# Substitutions in a minibinder against a DRTGG domain-containing protein

The target is a bacterial DRTGG domain-containing protein.

Target sequence: MKLSEVIDVIDGKVLCCTDLLDKEVKFGFSSDLMSDVLTLRDDDILLITGLANVQSVRTAELSDINAIVLVRNKVATQAMIDMATDADIMIITTKHSMFKASGLLFGKGLSPIY

Starting binder sequence: MSRAEKLYKKLYKYLSDHNDEFPEETEQITKLFNKLMKKGNEKKIFKFLEYYLDDGDEEFDYSEILKFIIAILEKLDYKN

Here is the predicted structure of the unmutated complex.
Amino acid sequence: MKLSEVIDVIDGKVLCCTDLLDKEVKFGFSSDLMSDVLTLRDDDILLITGLANVQSVRTAELSDINAIVLVRNKVATQAMIDMATDADIMIITTKHSMFKASGLLFGKGLSPIY
Amino acid sequence: MSRAEKLYKKLYKYLSDHNDEFPEETEQITKLFNKLMKKGNEKKIFKFLEYYLDDGDEEFDYSEILKFIIAILEKLDYKN
């Protein structure tokens, strides 16, 4: 699933790294617990989270995750956006809750990790 | 003082402050940190840990912070 399709599915708004729109993701992972994200070993993960802070970006960077969906219309700080830009991580915001955004993406064929 | 020596001092101070309450977690962090430093991961360790080792102990559950530090170090060890 391309990130451009992810955006369409969740009615998303891109905050940075628009040059990544053609990048593909295979897996979705929905969590606010960043220690669980750090255990993931798969490639091409879309992180779905309500944590709009620099720690979620650092976690994504360390885990080789290039896309983060912020749920519930969370506002990304400028520090978060700057850090994501430097790490080549796209931030997408959506009005949907974590469950709704995850369900829409799962329904379109995004695979779970577990 | 090098960045490595500064990181080392900060980490050992943090571990010393919490060792009595969380002896297993601090022991695991010490082992992982020493392993990663021997492999030359100084810059990566600093980059991903510095936020939690500065004056950022703001009413957080220290058990959760220590577990997060362990998860970071384990991830760095796995990637290495």

All structures and binding effects described here are predicted by computation, not measured in a laboratory.

## Trial 1: Phe48→Glu + Tyr78→Arg + Lys79→Tyr

The starting binder is the first reference. Its Phe48, in helix 3, packs against target Arg58, Glu61 and Leu62. In helix 4, Tyr78 rests on target Arg41, while Lys79 hydrogen-bonds to the target's Leu62 backbone and forms a salt bridge with its Asp64.

Predicted affinity is lower, and the variant cannot be placed reliably. Glu48 and Arg78 would each face a like charge, and Tyr79 cannot form a salt bridge, so any of them could be responsible.

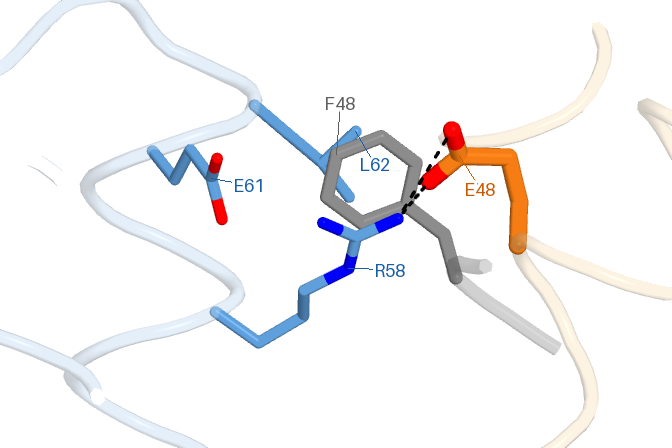
Phe48→Glu beside target Arg58, Glu61 and Leu62, with the old side chain gray, the new one orange and target residues blue. Here and below, any dashes link polar atoms that lie close in one sampled model; only those that persist from model to model count as bonds in the text.

## Trial 2: Lys47→Asn + Leu76→Val

Binder Lys47, in helix 3, forms a salt bridge with target Glu61 and lies against target Arg58 despite their shared charge. Leu76, in helix 4, touches target Leu62.

The modelled interaction gets weaker, leaving the binding geometry uncertain. Both replacements are shorter and may fall short of their partners, and asparagine also lacks the charge.

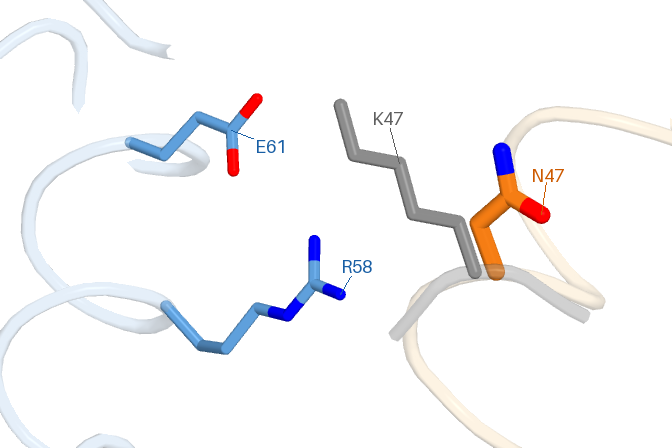
Lys47→Asn with target Arg58 and Glu61.

## Trial 3: Lys47→Gly

This substitution removes the binder side chain that meets target Arg58 and Glu61.

Predicted affinity falls, and no dependable pose emerges. Lysine's salt bridge and packing probably outweigh any repulsion from Arg58, although glycine may also destabilize the helix.

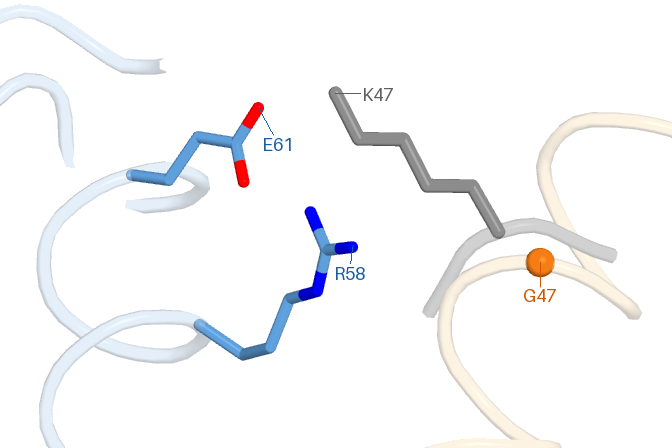
Lys47→Gly with target Arg58 and Glu61.

## Trial 4: Tyr78→Glu

The binder's Tyr78 lies against the positively charged target Arg41.

Predicted affinity is essentially unchanged, so the reference stays. Glu78 forms a salt bridge with Arg41 and binder Tyr51 meets target Val54, but binder Lys75 loses its packing on target Leu38 and Ser63. Gains and losses may cancel.

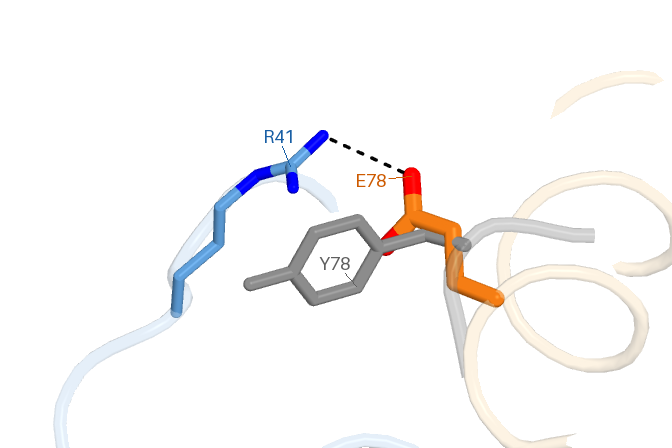
Tyr78→Glu with target Arg41.

## Trial 5: Phe68→Val

Binder Phe68, in helix 4, sets its ring against target Met34, Ser35 and Leu38.

The modelled interaction gets much stronger, and this variant becomes the reference. Val68 itself touches only Ser35, but binder Ile72 now reaches target Leu38 and Leu62, and binder Tyr51 reaches target Val54. The bulky ring may have held the helix away from the target. A residue can lose contacts while its neighbours gain them.

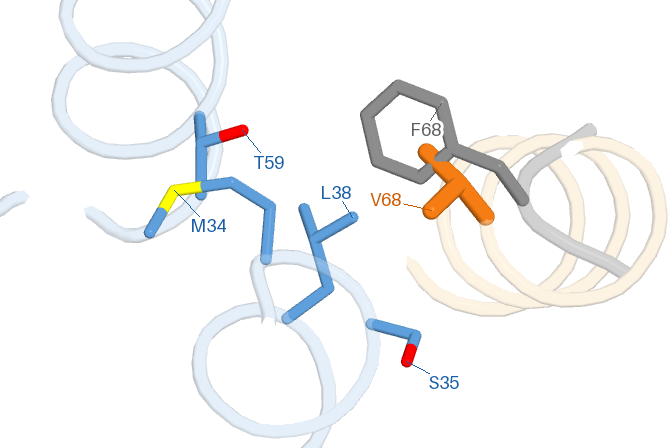
Phe68→Val with target Met34, Ser35, Leu38 and Thr59.

## Trial 6: Tyr52→Asp + Lys75→Val + Tyr78→Gln

Binder Tyr52, in helix 3, contacts target Gln55, and Tyr78 contacts target Arg41. Lys75, in helix 4, hydrogen-bonds to the target backbone at Leu38 and Leu40 and packs against Leu38 and Leu62.

Predicted affinity drops sharply, with no trustworthy placement of the binder. Losing both rings and lysine's hydrogen bonds could explain this, but the effects cannot be separated.

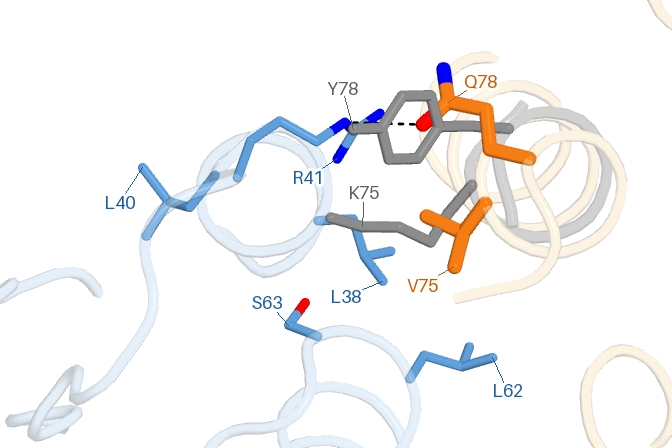
Lys75→Val + Tyr78→Gln with target Leu38, Leu40, Arg41, Leu62 and Ser63.

## Trial 7: Tyr52→Trp + Lys75→Arg + Tyr78→Glu

The same binder positions change: Tyr52 at target Gln55, Lys75 at target Leu38, Leu40 and Leu62, and Tyr78 at target Arg41.

Predicted affinity is higher, and all three substitutions enter the reference. Trp52 spans target Met34 and Gln55. Arg75 keeps the backbone hydrogen bonds and adds a salt bridge to target Asp64, though it lies near the positive Arg41, with which Glu78 pairs. Elsewhere, binder Glu64 gains contacts with target Leu33 and Met34, while binder Lys79 loses its backbone hydrogen bond. Broader packing and charge pairing plausibly help, but no single substitution can be credited.

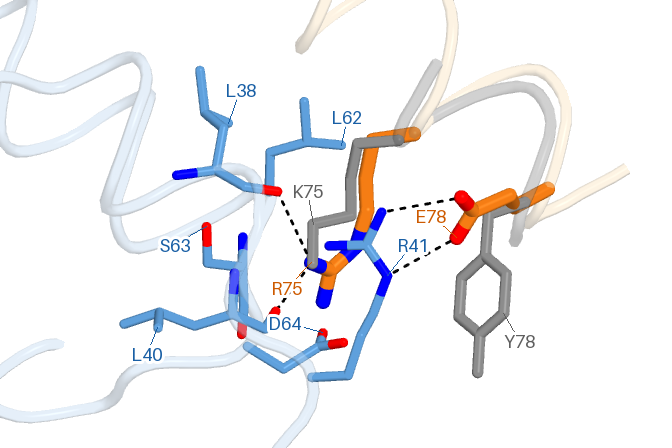
Lys75→Arg + Tyr78→Glu with target Leu38, Leu40, Arg41, Leu62, Ser63 and Asp64.

## Trial 8: Trp52→Arg + Glu64→Asp

Binder Trp52 covers target Met34 and Gln55. Binder Glu64, in helix 4, touches target Leu33 and hydrogen-bonds to the target's Met34 and Ser35 backbone and Ser35 side chain.

The modelled interaction becomes far weaker, and the pose is unresolved. Aspartate may be too short for those hydrogen bonds, and arginine puts a charge where a ring met methionine.

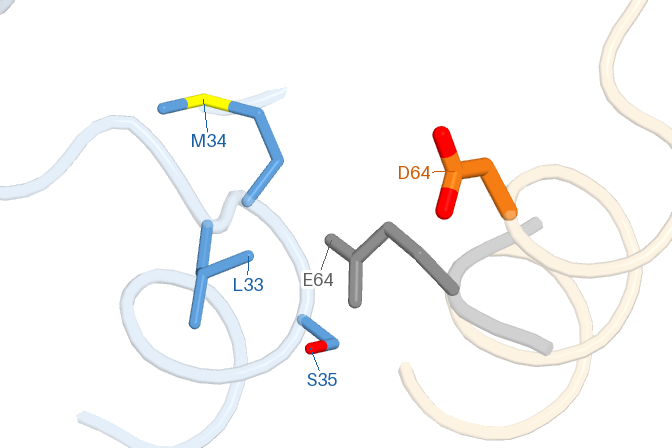
Glu64→Asp, laid onto the earlier design's pose, with target Leu33, Met34 and Ser35.

## Trial 9: Val68→Leu + Glu78→Pro

In the current reference, Val68 touches target Met34 and Ser35, and Glu78 pairs with target Arg41.

Predicted affinity is much lower, and the binder finds no clear position. Leucine may bring back crowding, while proline removes the salt bridge and tends to distort helices.

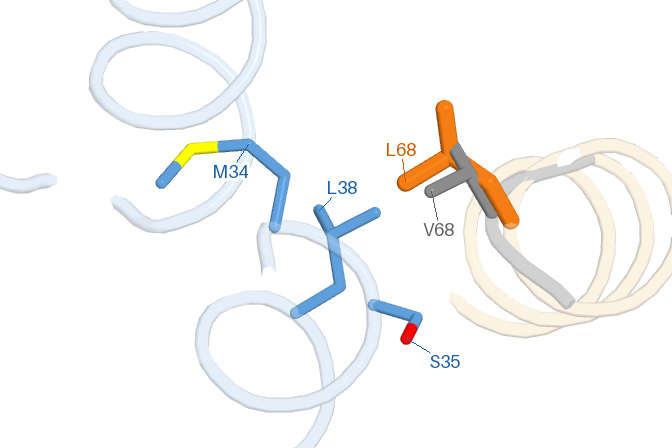
Val68→Leu with target Met34, Ser35 and Leu38.

## Trial 10: Glu50→Gln + Arg75→Thr

Binder Glu50, in helix 3, has no lasting contact with the target. Arg75 bonds to the target's Leu38 and Leu40 backbone, pairs with its Asp64, and touches its Arg41, Leu62 and Ser63.

The modelled interaction holds about steady, and the reference is kept. Gln50 remains uninvolved, and Thr75 retains only the Leu62 contact. Relief of repulsion from Arg41 may offset the losses, but the contacts do not fully explain this tolerance.

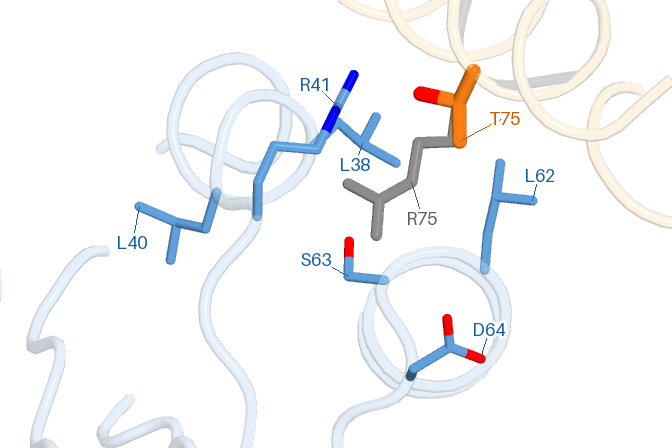
Arg75→Thr with target Leu38, Leu40, Arg41, Leu62, Ser63 and Asp64.

## Trial 11: Lys47→Asn + Arg75→Tyr

Both binder residues form salt bridges, Lys47 with target Glu61 and Arg75 with target Asp64. Lys47 also has a backbone hydrogen bond with target Arg58.

Predicted affinity falls steeply, and the complex cannot be modelled with confidence. Losing Lys47 is a likely contributor, given trial 3. Since threonine was tolerated at 75, any harm from tyrosine would more likely come from bulk than from lost charge.

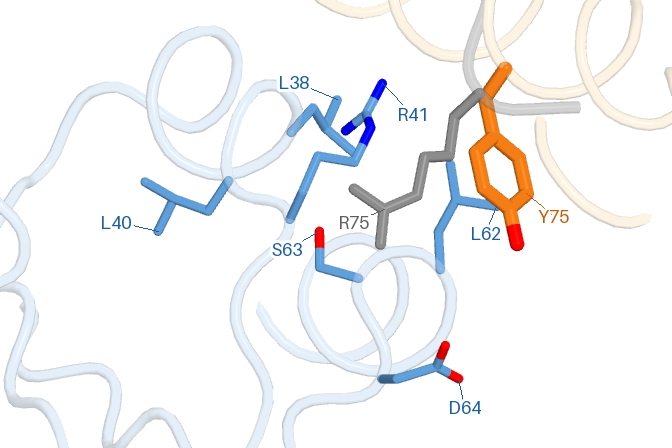
Arg75→Tyr with target Leu38, Leu40, Arg41, Leu62, Ser63 and Asp64.

## Trial 12: Trp52→His

The binder's Trp52 lies across target Met34 and Gln55.

The modelled interaction gets weaker. His52 keeps Gln55 but no longer reaches Met34, and binder Glu64 loses its hydrogen bond to the Met34 backbone. A large ring appears to secure this patch, which suggests that tryptophan contributed in trial 7.

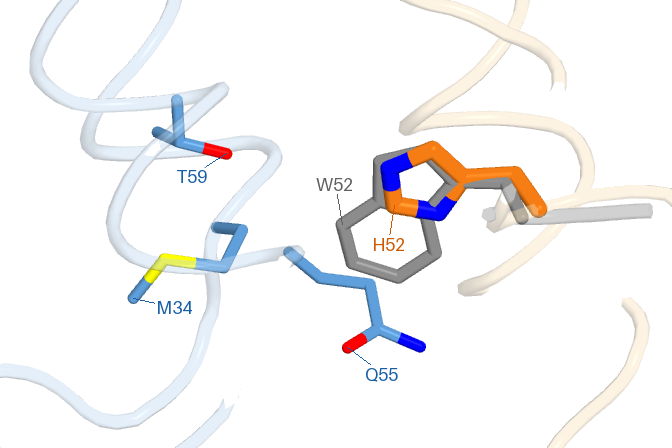
Trp52→His with target Met34, Gln55 and Thr59.

## Trial 13: Phe48→Glu + Glu64→Asn + Lys79→Phe

Binder Phe48 sits against target Arg58, Glu61 and Leu62, and binder Glu64 bonds to target Met34 and Ser35. Lys79 touches target Leu62 and pairs with target Asp64.

Predicted affinity is far lower, with no reliable pose. Aromatic packing, hydrogen bonds and a salt bridge are all put at risk together, so their individual costs are unknown.

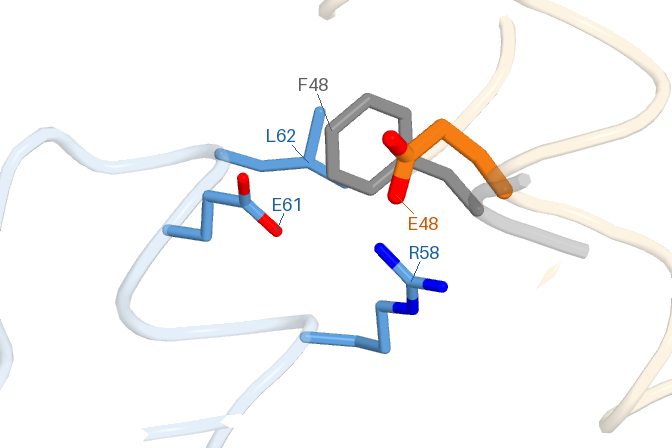
Phe48→Glu with target Arg58, Glu61 and Leu62.

## Trial 14: Phe48→Ile + Val68→Ile

The binder's Phe48 contacts target Arg58, Glu61 and Leu62, and its Val68 contacts target Met34 and Ser35.

Although both positions stay hydrophobic, the modelled interaction weakens greatly and the placement becomes uncertain. Shape probably matters: isoleucine lacks phenylalanine's flat face and is larger than valine.

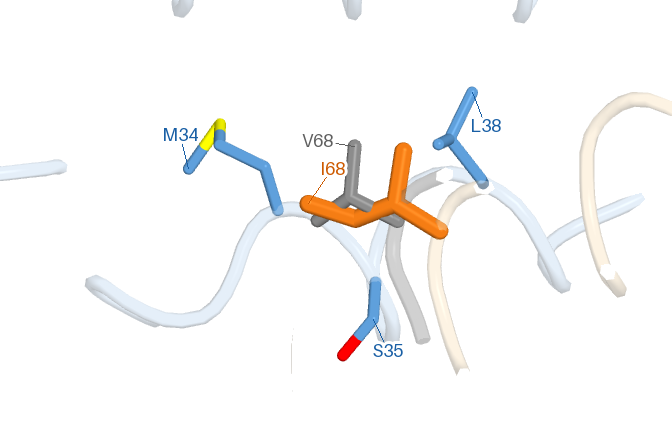
Val68→Ile with target Met34, Ser35 and Leu38.

## Trial 15: Lys67→Tyr + Leu76→Ala

In the binder's helix 4, Lys67 only grazes target Ser35, while Leu76 rests on target Leu62.

Predicted affinity is much lower. Tyr67 still just brushes Ser35, and Ala76 loses Leu62. Binder Lys47 separates from target Arg58 and Glu61, while binder Tyr51, Glu59 and Phe60 pick up target Arg58, Asn53 and Gln55, respectively. The binder seems to shift, and the new contacts apparently do not compensate.

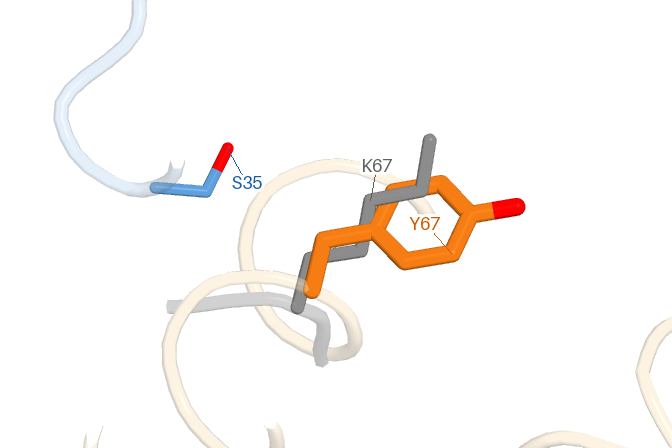
Lys67→Tyr with target Ser35.

## Trial 16: Tyr62→Lys + Leu66→Ile

Binder Tyr62 and Leu66 lie in helix 4, and neither makes sustained contact with the target.

The modelled interaction gets stronger, making this variant the reference. The new side chains also stay off the target, but binder Phe60, in the preceding loop, now packs against target Gln55. An indirect adjustment of that loop is possible, though the contacts reveal neither the mechanism nor which substitution matters.

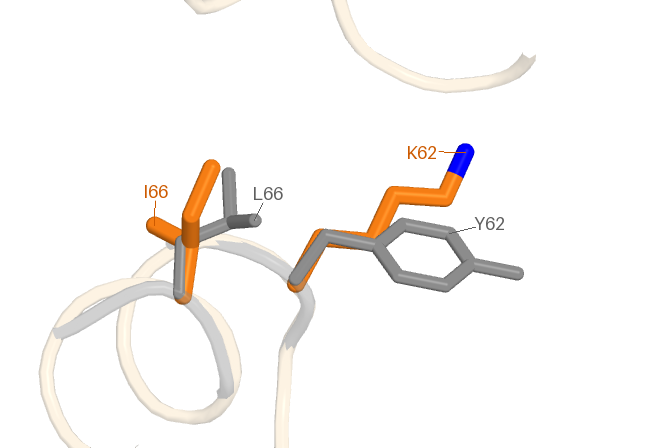
Tyr62→Lys + Leu66→Ile, with no target residue close enough to be drawn.

## Trial 17: Leu76→Ile

The binder's Leu76 makes a hydrophobic contact with target Leu62.

Predicted affinity is about the same, and leucine stays. Ile76 only skims Leu62, suggesting that close packing here is not critical when a similarly sized hydrophobic side chain remains.

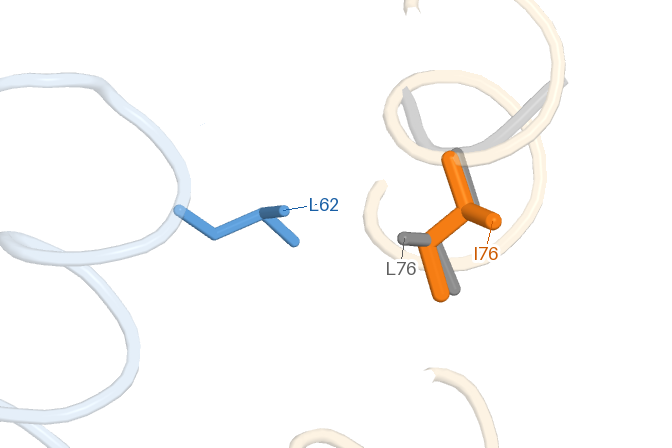
Leu76→Ile with target Leu62.

## Trial 18: Phe48→Gln + Val68→Ile + Arg75→Tyr

Binder Phe48 packs against target Arg58, Glu61 and Leu62, and Val68 against target Met34 and Ser35. Arg75 bonds to the target's Leu40 backbone, touches its Arg41 and Leu62, and pairs with its Asp64.

The modelled interaction is much weaker, and no convincing pose appears. Losing the ring at 48 or adding bulk at 68 or 75 could each contribute, consistent with earlier trials.

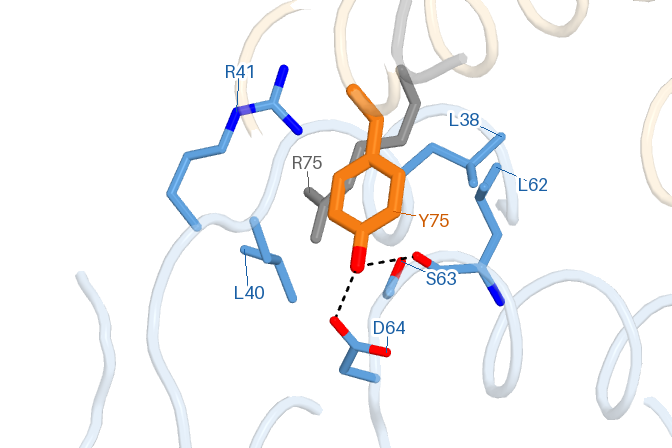
Arg75→Tyr with target Leu38, Leu40, Arg41, Leu62, Ser63 and Asp64.

## The final design

The best design is the reference from trial 16, carrying Tyr52→Trp + Tyr62→Lys + Leu66→Ile + Phe68→Val + Lys75→Arg + Tyr78→Glu. Its predicted affinity is far higher than the starting binder's, and its interface is modelled with confidence.

Final binder sequence: MSRAEKLYKKLYKYLSDHNDEFPEETEQITKLFNKLMKKGNEKKIFKFLEYWLDDGDEEFDKSEIIKVIIAILERLDEKN

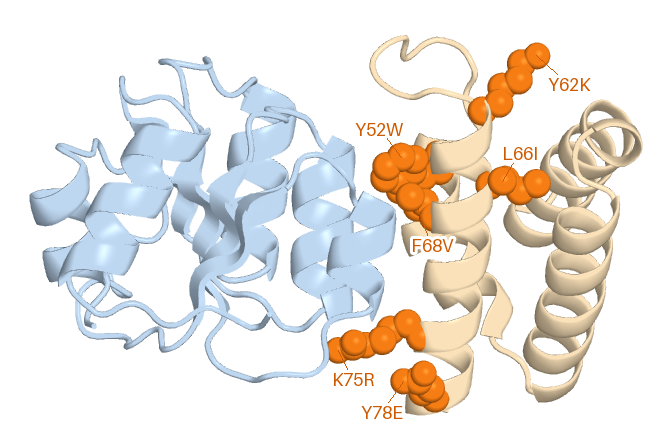
The whole final complex, with the target pale blue, the binder pale orange and side chains that differ from the start as orange spheres.

## What this target wants from a binder

The predictions favor a binder whose helices 3 and 4 cover the target's Met34, Leu38 and Leu62, with polar partners around them. Single substitutions give the clearest guidance: a small valine at binder position 68, a large aromatic ring at 52 against target Met34 and Gln55, and lysine at 47 beside target Glu61.

Combined substitutions suggest, less firmly, keeping binder Phe48 against target Arg58 and Leu62, Glu64 within reach of the target's Met34 and Ser35 backbone, and Lys79 near target Asp64. Binder Ala71 and Ile72 add hydrophobic packing, and Tyr51 and Phe60 meet target Gln55, though none was varied.

Other binder positions are more forgiving. Position 76 accepts leucine or isoleucine, 75 accepts arginine or, alongside Gln50, threonine, and 78 accepts tyrosine or glutamate opposite target Arg41. Lys62 and Ile66 are favored as a pair without touching the target.

The predictions argue against bulk at 68, a small ring at 52 and removing the side chain at 47. Replacing Phe48, shortening Glu64 or Leu76, placing tyrosine at 75 and putting proline at 78 also look risky, although each appears only alongside other substitutions.